User: The target is a DUF1825 domain-containing protein from Kyanoviridae. Its site is a helical surface mixing hydrophobic and charged side chains.

Target sequence: MSFLDSEYVRASLVDIHELQEDIYKDVMRFPHMTDTEKYEHISKLEELLEKQKIMYTRVALSDDPEAIQIKENIVDAAKMLGVPGEVDPGTLFDSMYQTITRLKGMLEETLDD

Starting antibody Fv: VH: EVQLVESGGGLVQPGGSLRLSCAASGLYLFIDDMRWVRQAPGKGLEWVSLIGLRDETDYADSVKGRFIISRHNSKNILYLQMNSLRAEDTAVYFCARAFLGGILDVWGQGTAVTVSA VL: DIQLTQSPSFLSASVGDRVTITCRASQGIYNMLAWYQQKPGRAPKLLIYAASTLESGVPSRFSGSGSGTVFTLTISSLQPEDFATYYCQQEYTDPTTFGQGTKLEIK

Modelled complex:
């Protein structure tokens, strides 16, 4: 009955929230990370983006209060993780993808040296 | 609307037990890190216990072995079982959500516990 | 455990004053520090996280700064509703630790 009755949905939400916590701690210390640590951080961002997109698609057609809260959590966490500006849900994932692509490019240039 | 409401406080003798409850609405405990924080009369804030996303728990040294944090995910209630109570456990007890694992952005209004002979 | 020491412990000021409260950590915590306001008989309220980011709905007269081990909370023009106790809290690691508090009273 409830959107949260699915064990798949519940497990995916726990994974998303765990990644958000891990990434938040990484973001706060990012300037002090090694190149290896930065690469691992970017890999977590990619995993988070993929999981959030799948979850958002799954909840997009639901008007359940639970689904609305999941949408809001994704946006709120992105703001706290440092996604620039007043990003709305419609552009959030594009902004995250562009950020990830840019960070990967910067690391690849560093490794060539 | 996000809300946490504590209950279960009261007057108890040393050596006694109480179970505090924290009912959550507008948030889901199974996907949030939760904390108990207490404040003795006229004193500052003191962390008591935490429960994390995968039910990992930790406790302040002053309560370890006496207090047990738990949650009932389907009822959306956080608990603190307090055993072997001492006078120094007298405080207002708050539950709080630790957003992103460290930001205490939602607090309950607290429930008072008095441990007195 | 990370110890947080606030100064001053007590501050008396007038409406309109600029006030500054300092929090010192026993080790580096990057910018992972939050500030809370607590009025008597009430729960703490989050003001600032990540050293300098205002929580939604917090007046712009509140600001935070610092990184590493020294952090400040500033109220640029004190209002009557700002008389309260202020706590810092480190977000960096478990266990959660708080400063001892700074009580701000009207002069």
């Amino acid at each position: 009955m409830s959107f949260l009755d699915s064990e798949y949905v519940r497990a995916s939400l726990v994974d998303i929230h765990e990644l958000q916590e891990d990434i938040y701690k990484d973001v706060m210390r990012f300037p002090h990370m090694t190149d290896t640590e930065k690469y691992e951080h970017i890999s977590k961002l990619e995993e988070l983006l993929e999981k959030q997109k799948i979850m958002y698609t799954r909840v997009a057609l639901s008007d359940d209060p639970e689904a609305i809260q999941i949408k809001e959590n994704i946006v709120d966490a992105a703001k706290m993780l440092g996604v620039p500006g007043e990003v709305d849900p419609g552009t959030l994932f594009d902004s995250m993808y562009q950020t990830i692509t840019r960070l990967k490019g910067m690391l690849e240039e560093t490794l060539d040296d | 609307e996000v809300q946490l409401v504590e209950s279960g406080g009261g007057l108890v003798q040393p050596g006694g037990s109480l179970r505090l409850s924290c009912a959550a609405s507008g948030l889901y405990l199974f996907i949030d890190d939760m904390r108990w924080v207490r404040q003795a009369p006229g004193k500052g804030l003191e962390w008591v216990s935490l429960i994390g996303l995968r039910d990992e728990t930790d406790y302040a040294d002053s309560v370890k072995g006496r207090f047990i944090i738990s949650r009932h995910n389907s009822k959306n209630i956080l608990y603190l079982q307090m055993n072997s109570l001492r006078a120094e456990d007298t405080a207002v007890y708050f539950c709080a959500r630790a957003f992103l694992g460290g930001i205490l952005d939602v607090w309950g209004q607290g429930t008072a516990v008095t441990v007195s002979a | 455990d990370i110890q947080l020491t606030q100064s001053p412990s007590f501050l008396s000021a007038s409406v309109g004053d600029r006030v500054t409260i300092t929090c010192r950590a026993s080790q580096g915590i990057y910018n992972m520090l939050a500030w809370y306001q607590q009025k008597p008989g009430r729960a703490p309220k989050l003001l600032i996280y990540a050293a300098s980011t205002l929580e939604s709905g917090v007046p712009s007269r509140f600001s935070g700064s610092g990184s590493g081990t020294v952090f400040t909370l500033t109220i640029s023009s004190l209002q009557p509703e700002d008389f309260a106790t202020y706590y810092c809290q480190q977000e960096y690691t478990d266990p959660t630790t708080f400063g001892q508090g700074t009580k701000l009273e009207i002069k």

How does the antibody sit on it?

Expert: H: and L: mark the heavy and light chains, and unprefixed residues are the target's. Numbering is sequential along each chain. CDR-H1 and CDR-H2 lie around Val14 and His17, CDR-H3 meets Tyr24 and Met80, and CDR-L1 covers Met28 and Arg29. All structures and binding effects here are computed predictions, not measurements.

User: Does binding rise after H:Ile31Val/H:Arg54Pro?

Expert: No, it is predicted to fall sharply, and no reliable pose emerges. H:Ile31 originally rests against Leu13, Val14 and His17, while H:Arg54 forms salt bridges with Asp15 and Glu18. Valine's shorter reach and proline's lack of charge could both contribute.

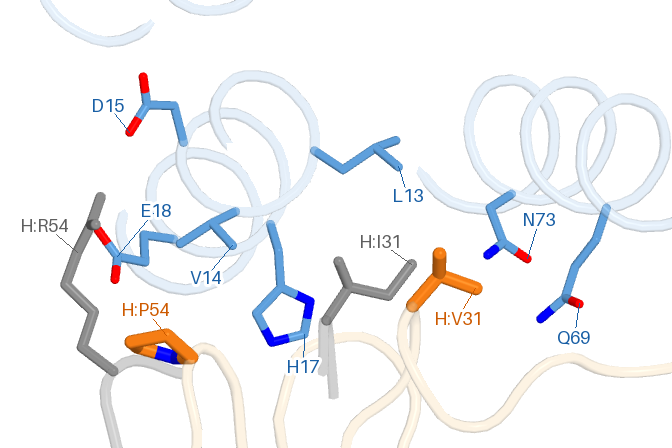
H:Ile31Val/H:Arg54Pro near Val14, Asp15, His17 and Glu18, with old side chains gray, new ones orange and target residues blue. Throughout, dashed lines are the polar contacts of just the one model drawn; the text goes by what most predictions agree on, which may be fewer bonds.

User: Is H:Phe30Met/H:Ile31Met/H:Phe99Tyr a tighter or looser binder than the starting baseline?

Expert: Much looser, by prediction, with no dependable placement. H:Phe30 and H:Ile31 share the Leu13 and Val14 patch, and H:Phe99 contacts Ala77 and Met80. Flexible methionines or an added hydroxyl may suit these nonpolar surfaces poorly.

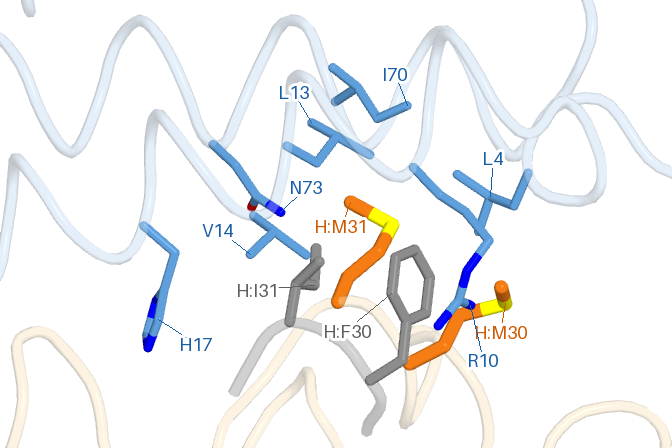
H:Phe30Met/H:Ile31Met beside Leu4, Arg10, Leu13 and Val14.

User: Is complex formation favored or disfavored by H:Leu100Phe/L:Ala50Tyr?

Expert: Strongly disfavored in the model, leaving the pose uncertain. H:Leu100 nestles among Gln20, Tyr24 and Met80, while L:Ala50 grazes Tyr24 and Met28. Two added rings may crowd Tyr24.

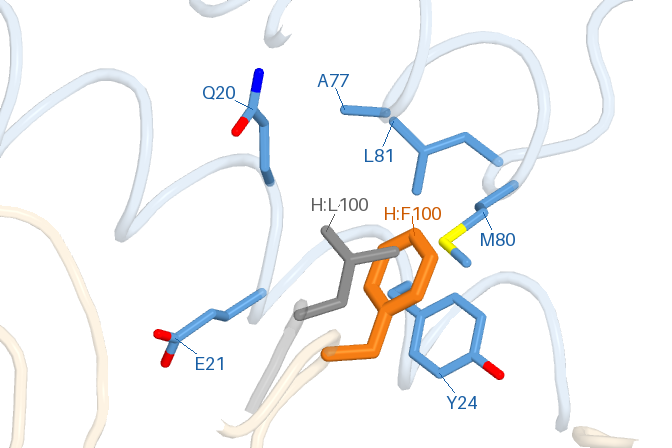
H:Leu100Phe overlaid on the baseline pose, among Gln20, Tyr24 and Met80.

User: Is binding preserved in H:Gly26Glu/H:Tyr28Asn/H:Asp33Tyr?

Expert: No, predicted binding is greatly reduced, and the mutant cannot be placed reliably. Replacing H:Asp33 removes a like charge near Glu21. However, H:Tyr28 gives up the ring contacting Leu4 and Glu66, and H:Gly26, near Gln69, loses its flexibility, which may outweigh any relief.

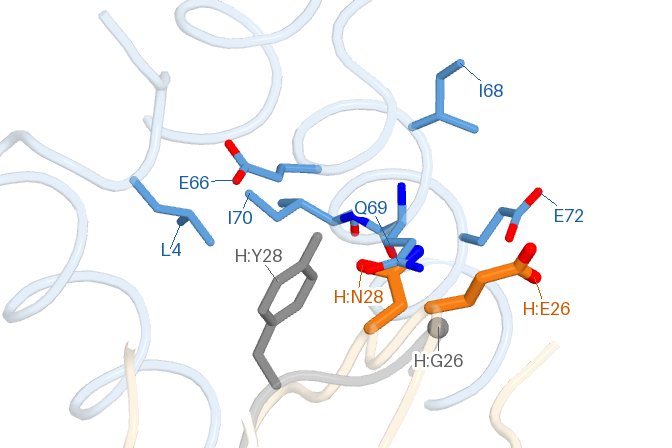
H:Gly26Glu/H:Tyr28Asn overlaid on the baseline pose, near Leu4, Glu66 and Gln69.

User: Does H:Phe30Leu/H:Leu53Val/L:Ala50Leu raise binding?

Expert: No, predicted binding falls. H:Leu30 keeps Arg10 but loses Leu4, Leu13 and Val14, while H:Val53 keeps His17 but loses Glu18 and Glu21. L:Leu50 now presses against Tyr24 and Met80, apparently without offsetting the smaller heavy-chain residues.

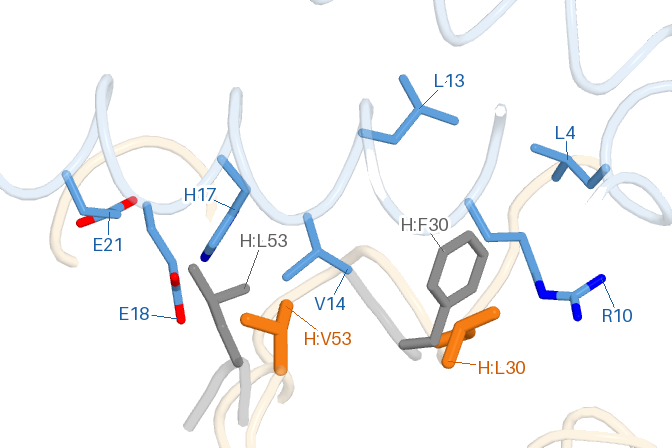
H:Phe30Leu/H:Leu53Val with Leu4, Arg10, His17 and Glu18.

User: Does H:Phe99Lys/L:Tyr92Asp bind more tightly or more loosely?

Expert: More tightly, by prediction, so it becomes the baseline. H:Lys99 loses Ala77 but retains Met80, plausibly through its hydrocarbon stem. Where tyrosine only brushes Lys25, L:Asp92 makes a backbone hydrogen bond, and its charge may suit that basic region. CDR-H1 also trades contacts at Leu13 and Val14 for ones at Pro65, Glu66 and Gln69. Neither mutation can be credited alone.

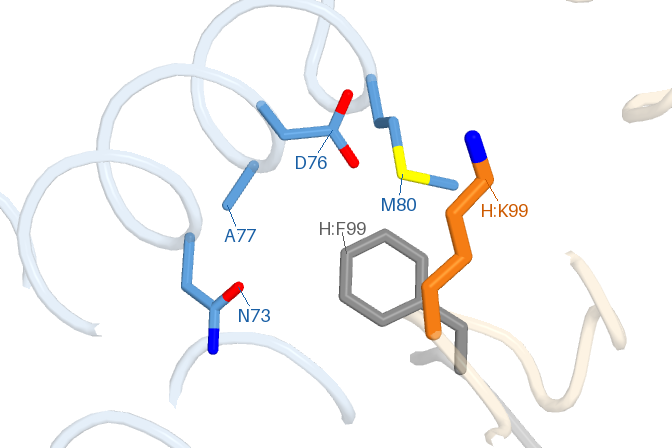
H:Phe99Lys beside Asp76, Ala77 and Met80.

User: Does H:Leu100Arg/L:Tyr49Phe favor or disfavor the complex?

Expert: It heavily disfavors it in the prediction, with no trustworthy pose. Baseline H:Leu100 contacts Gln20, Glu21, Tyr24, Ala77, Met80 and Leu81, a largely hydrophobic pocket where burying arginine is probably costly. L:Tyr49, against Met80, also loses its hydroxyl.

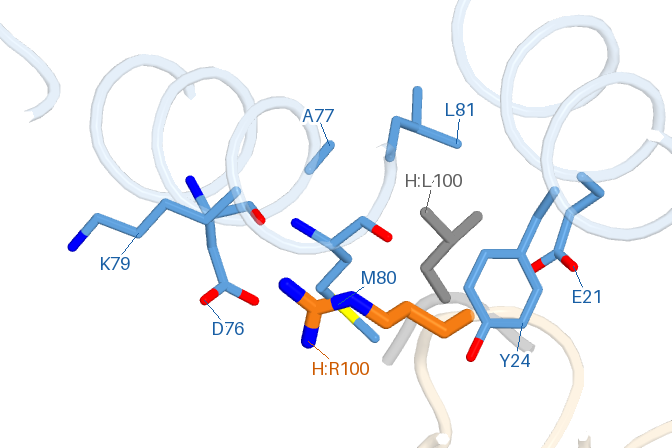
H:Leu100Arg overlaid on the baseline pose, near Tyr24, Met80 and Leu81.

User: Does binding hold up in H:Leu27Tyr/H:Phe30Ile/H:Ile103Val?

Expert: No, modelled binding is reduced. H:Tyr27 makes fuller contact with Gln69, but H:Ile30 keeps Leu4 without Arg10, and H:Val103 loses a faint touch on Tyr24 and Met80. The smaller side chains may cost more than tyrosine adds.

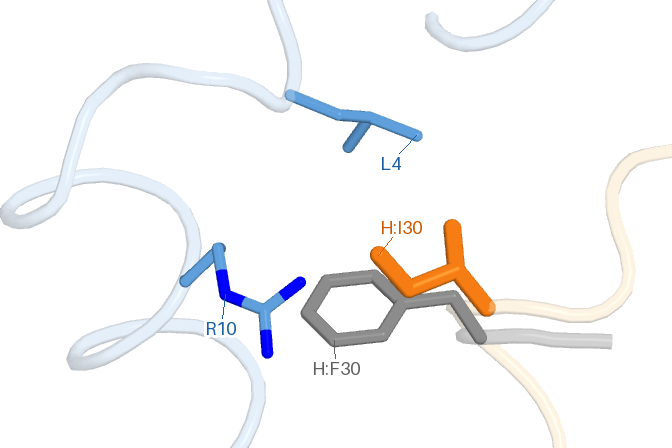
H:Phe30Ile beside Leu4 and Arg10.

User: Does binding increase with H:Ile31Leu/H:Lys99Tyr/L:Asp92Tyr?

Expert: No, it is expected to drop steeply, and the pose is unresolved. Aromatic rings return to the positions contacting Met80 and Lys25, possibly undoing the earlier gain. Leucine also changes the branching of H:Ile31, which lies against Leu4, Glu66, Gln69 and Ile70.

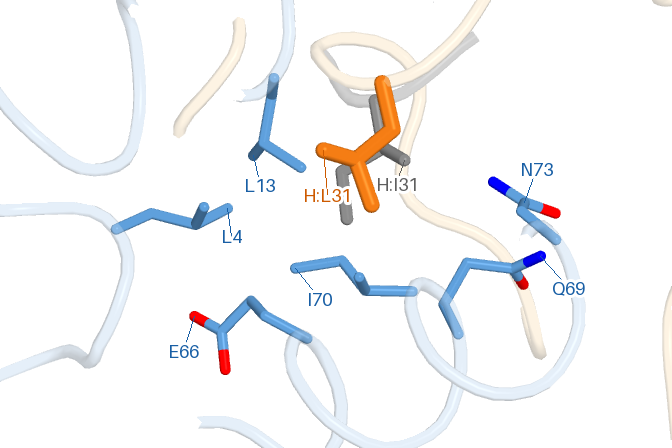
H:Ile31Leu among Leu4, Glu66, Gln69 and Ile70.

User: Relative to the baseline, is H:Asp32His/H:Ile103Leu/L:Met32Leu tighter or looser?

Expert: Tighter in the model, making this mutant the baseline. H:His32 keeps aspartate's hydrogen bond to Asn73 and replaces the one to Gln69 with packing, while H:Gly26 gains a backbone hydrogen bond to Gln69. L:Leu32 still covers Tyr24 and Met28, and H:Leu103 stays peripheral. The contact changes center on CDR-H1, though any of the mutations could contribute.

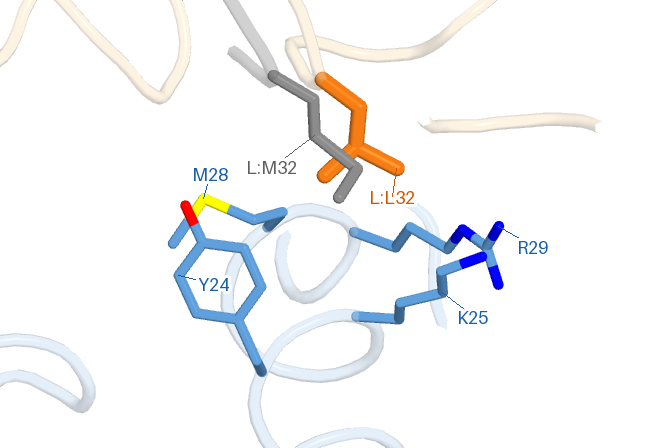
L:Met32Leu beside Tyr24, Lys25 and Met28.

User: Is association favored or disfavored by H:Lys99Arg/H:Leu100Ala?

Expert: Strongly disfavored, by prediction, without a credible pose. Arginine preserves the charge beside Met80, whereas alanine cannot fill leucine's space between Tyr24 and Leu81. That cavity is the likelier cause, although it is not tested alone.

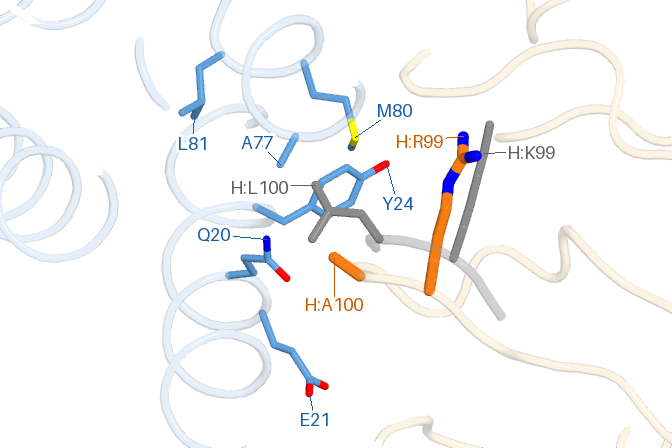
H:Lys99Arg/H:Leu100Ala with Tyr24, Ala77, Met80 and Leu81.

User: Is binding retained in H:Tyr28Thr/H:His32Leu/L:Asp92Phe?

Expert: No, computed binding is far weaker, and the pose shifts. None of the replacements holds a steady contact. Gone are H:Tyr28's contacts with Pro65, Glu66 and Gln69, H:His32's with Gln69 and Asn73, and L:Asp92's with Lys25. H:Arg54 gains a salt bridge to Asp15, apparently too little to compensate.

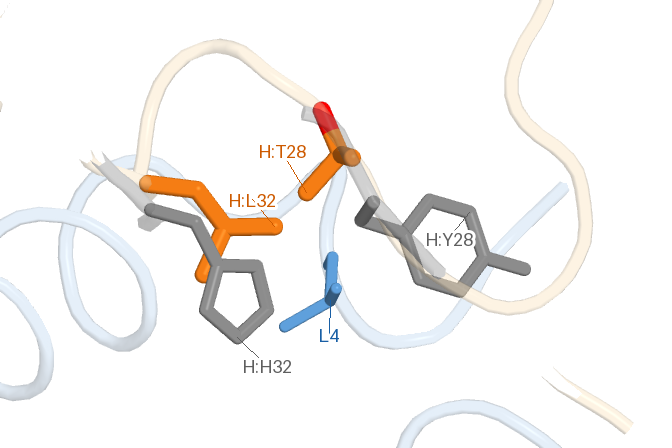
H:Tyr28Thr/H:His32Leu with Leu4, the baseline binder overlaid on the new pose.

User: Does binding rise after H:Leu103Ser/L:Tyr30Asp?

Expert: No, predicted binding falls sharply, with no settled placement. L:Tyr30 lies against the target's Arg29 and His32. Aspartate might complement arginine's charge, but probably cannot replace the ring's broad surface. Serine also puts a polar group near Tyr24 and Met80.

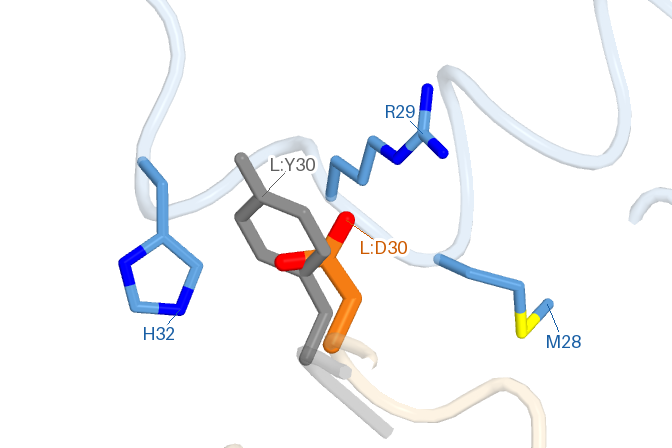
L:Tyr30Asp overlaid on the baseline pose, near the target's Met28, Arg29 and His32.

User: Is L:Asn31Ile/L:Glu91Asn a tighter or looser binder?

Expert: Tighter, as modelled, and it becomes the baseline. Both positions keep their contacts: L:Ile31 against Met28, and L:Asn91 through a backbone hydrogen bond to Lys25. Isoleucine may better match nonpolar methionine. Farther away, H:Phe30 and H:Leu53 gain backbone hydrogen bonds to Arg10, though the like-charged H:Arg71 now sits near it. The contacts do not reveal which mutation helps.

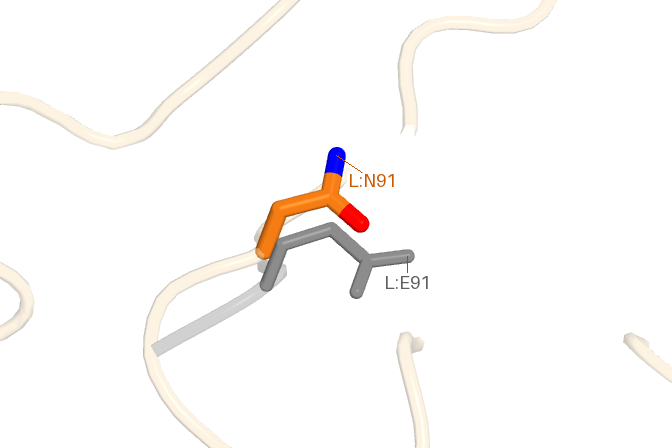
L:Glu91Asn, with no target residue close enough to be drawn.

User: Does H:Leu53Phe/H:Leu100Ala/L:Ile31Phe favor or disfavor complex formation?

Expert: It is predicted to disfavor it greatly, leaving no reliable structure. Alanine again probably underfills the H:Leu100 pocket. The phenylalanines may also be too bulky where H:Leu53 meets His17 and L:Ile31 meets Met28.

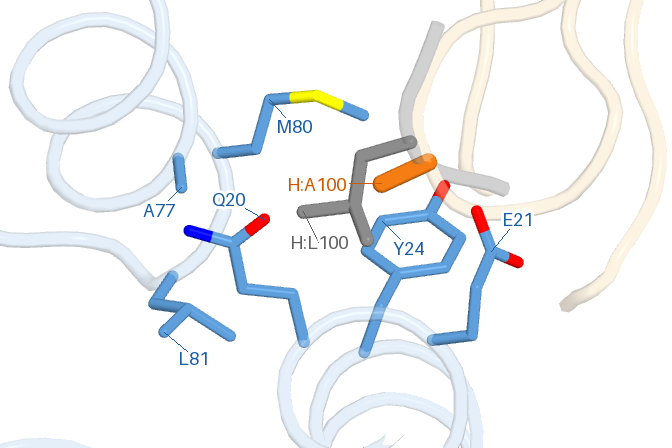
H:Leu100Ala among Tyr24, Ala77, Met80 and Leu81.

User: Is binding preserved in H:Leu100Ile/H:Leu103Val?

Expert: No, predicted binding is reduced. H:Ile100 loses Gln20 but keeps the rest of the pocket, and H:Val103 still skims Tyr24 and Met80. Leucine's shape may fit better, although H:Val103 also appears in an earlier unfavorable mutant and could share the blame.

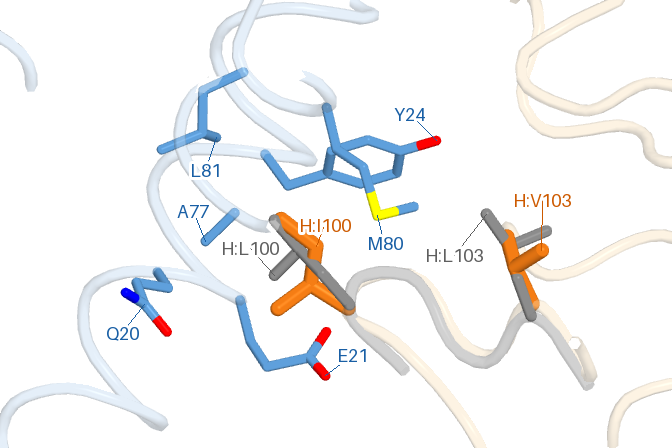
H:Leu100Ile/H:Leu103Val near Gln20, Tyr24 and Met80.

User: Does H:Gly26Ala/H:Leu27Phe/H:Gly101Ile increase binding?

Expert: No, computed binding drops steeply. H:Ile101 keeps the backbone hydrogen bond to Glu21 and adds packing against Glu21, Tyr24 and Lys25, while H:Phe27 remains marginal. But H:Ala26 loses the hydrogen bond to Gln69, H:Phe30 its bond to Arg10, and H:His32 its hold on Gln69 and Asn73. Loosening CDR-H1 seems to outweigh the added packing.

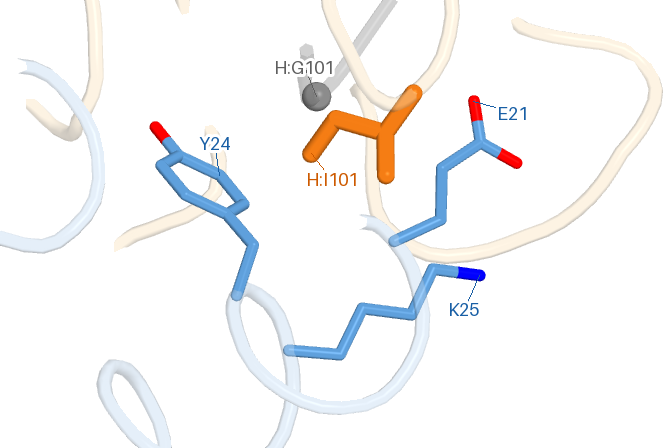
H:Gly101Ile beside Glu21, Tyr24 and Lys25.

User: Is H:Ile31Ser/L:Leu32Asp/L:Asp92Gln tighter or looser than the baseline?

Expert: Far looser, by prediction, with the pose undetermined. Serine shrinks the side chain against Gln69, aspartate puts charge where L:Leu32 covers Tyr24 and Met28, and glutamine cannot keep the salt bridge that L:Asp92 makes with Arg29 in this baseline. Each could hurt.

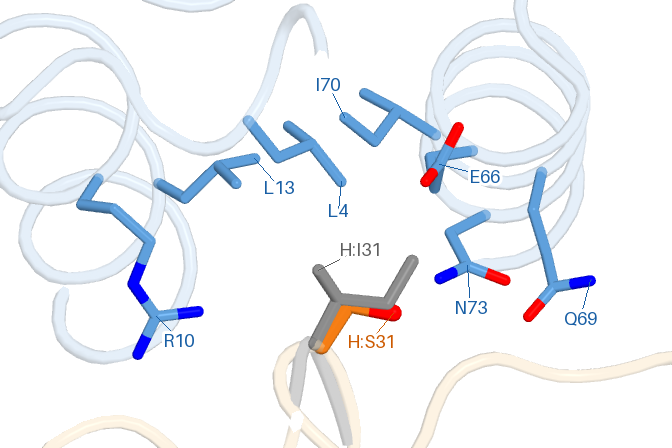
H:Ile31Ser overlaid on the baseline pose, near Glu66, Gln69 and Ile70.

User: Which design is best overall?

Expert: The one carrying H:Asp32His/H:Phe99Lys/H:Ile103Leu and L:Asn31Ile/L:Met32Leu/L:Glu91Asn/L:Tyr92Asp. It is predicted to bind far better than the start, with a confidently modelled interface.

Its sequence: VH: EVQLVESGGGLVQPGGSLRLSCAASGLYLFIHDMRWVRQAPGKGLEWVSLIGLRDETDYADSVKGRFIISRHNSKNILYLQMNSLRAEDTAVYFCARAKLGGLLDVWGQGTAVTVSA VL: DIQLTQSPSFLSASVGDRVTITCRASQGIYILLAWYQQKPGRAPKLLIYAASTLESGVPSRFSGSGSGTVFTLTISSLQPEDFATYYCQQNDTDPTTFGQGTKLEIK

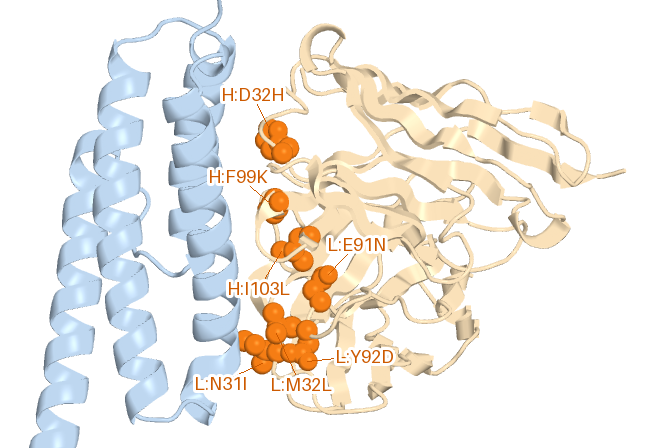
The final complex, with the target pale blue, the binder pale orange and side chains that differ from the start as orange spheres.

User: What does this target want from a binder?

Expert: Because the mutations come in groups, preferences at single positions are inferences. At the center, the predictions favor H:Leu100 in the pocket lined by Tyr24, Ala77, Met80 and Leu81. Every mutant making it smaller, aromatic, charged or differently branched fares worse. Beside it, H:Lys99 suits the edge at Met80.

On the light chain, they favor aliphatic L:Ile31 and L:Leu32 over Met28, aromatic L:Tyr30 against the target's Arg29 and His32, and polar L:Asn91 with acidic L:Asp92 toward the basic Lys25 and Arg29 patch.

On the heavy chain, they favor aromatic H:Tyr28 and H:Phe30 around Leu4, Pro65 and Glu66, with H:Gly26, H:Ile31 and H:His32 holding the Gln69 and Asn73 region. H:Leu53 covers His17, and basic H:Arg54 pairs with Glu18.

The predictions argue against shrinking those aromatic residues, placing charge on the hydrophobic patch at Tyr24 and Met28, and adding bulk at the expense of CDR-H1's hydrogen bonds.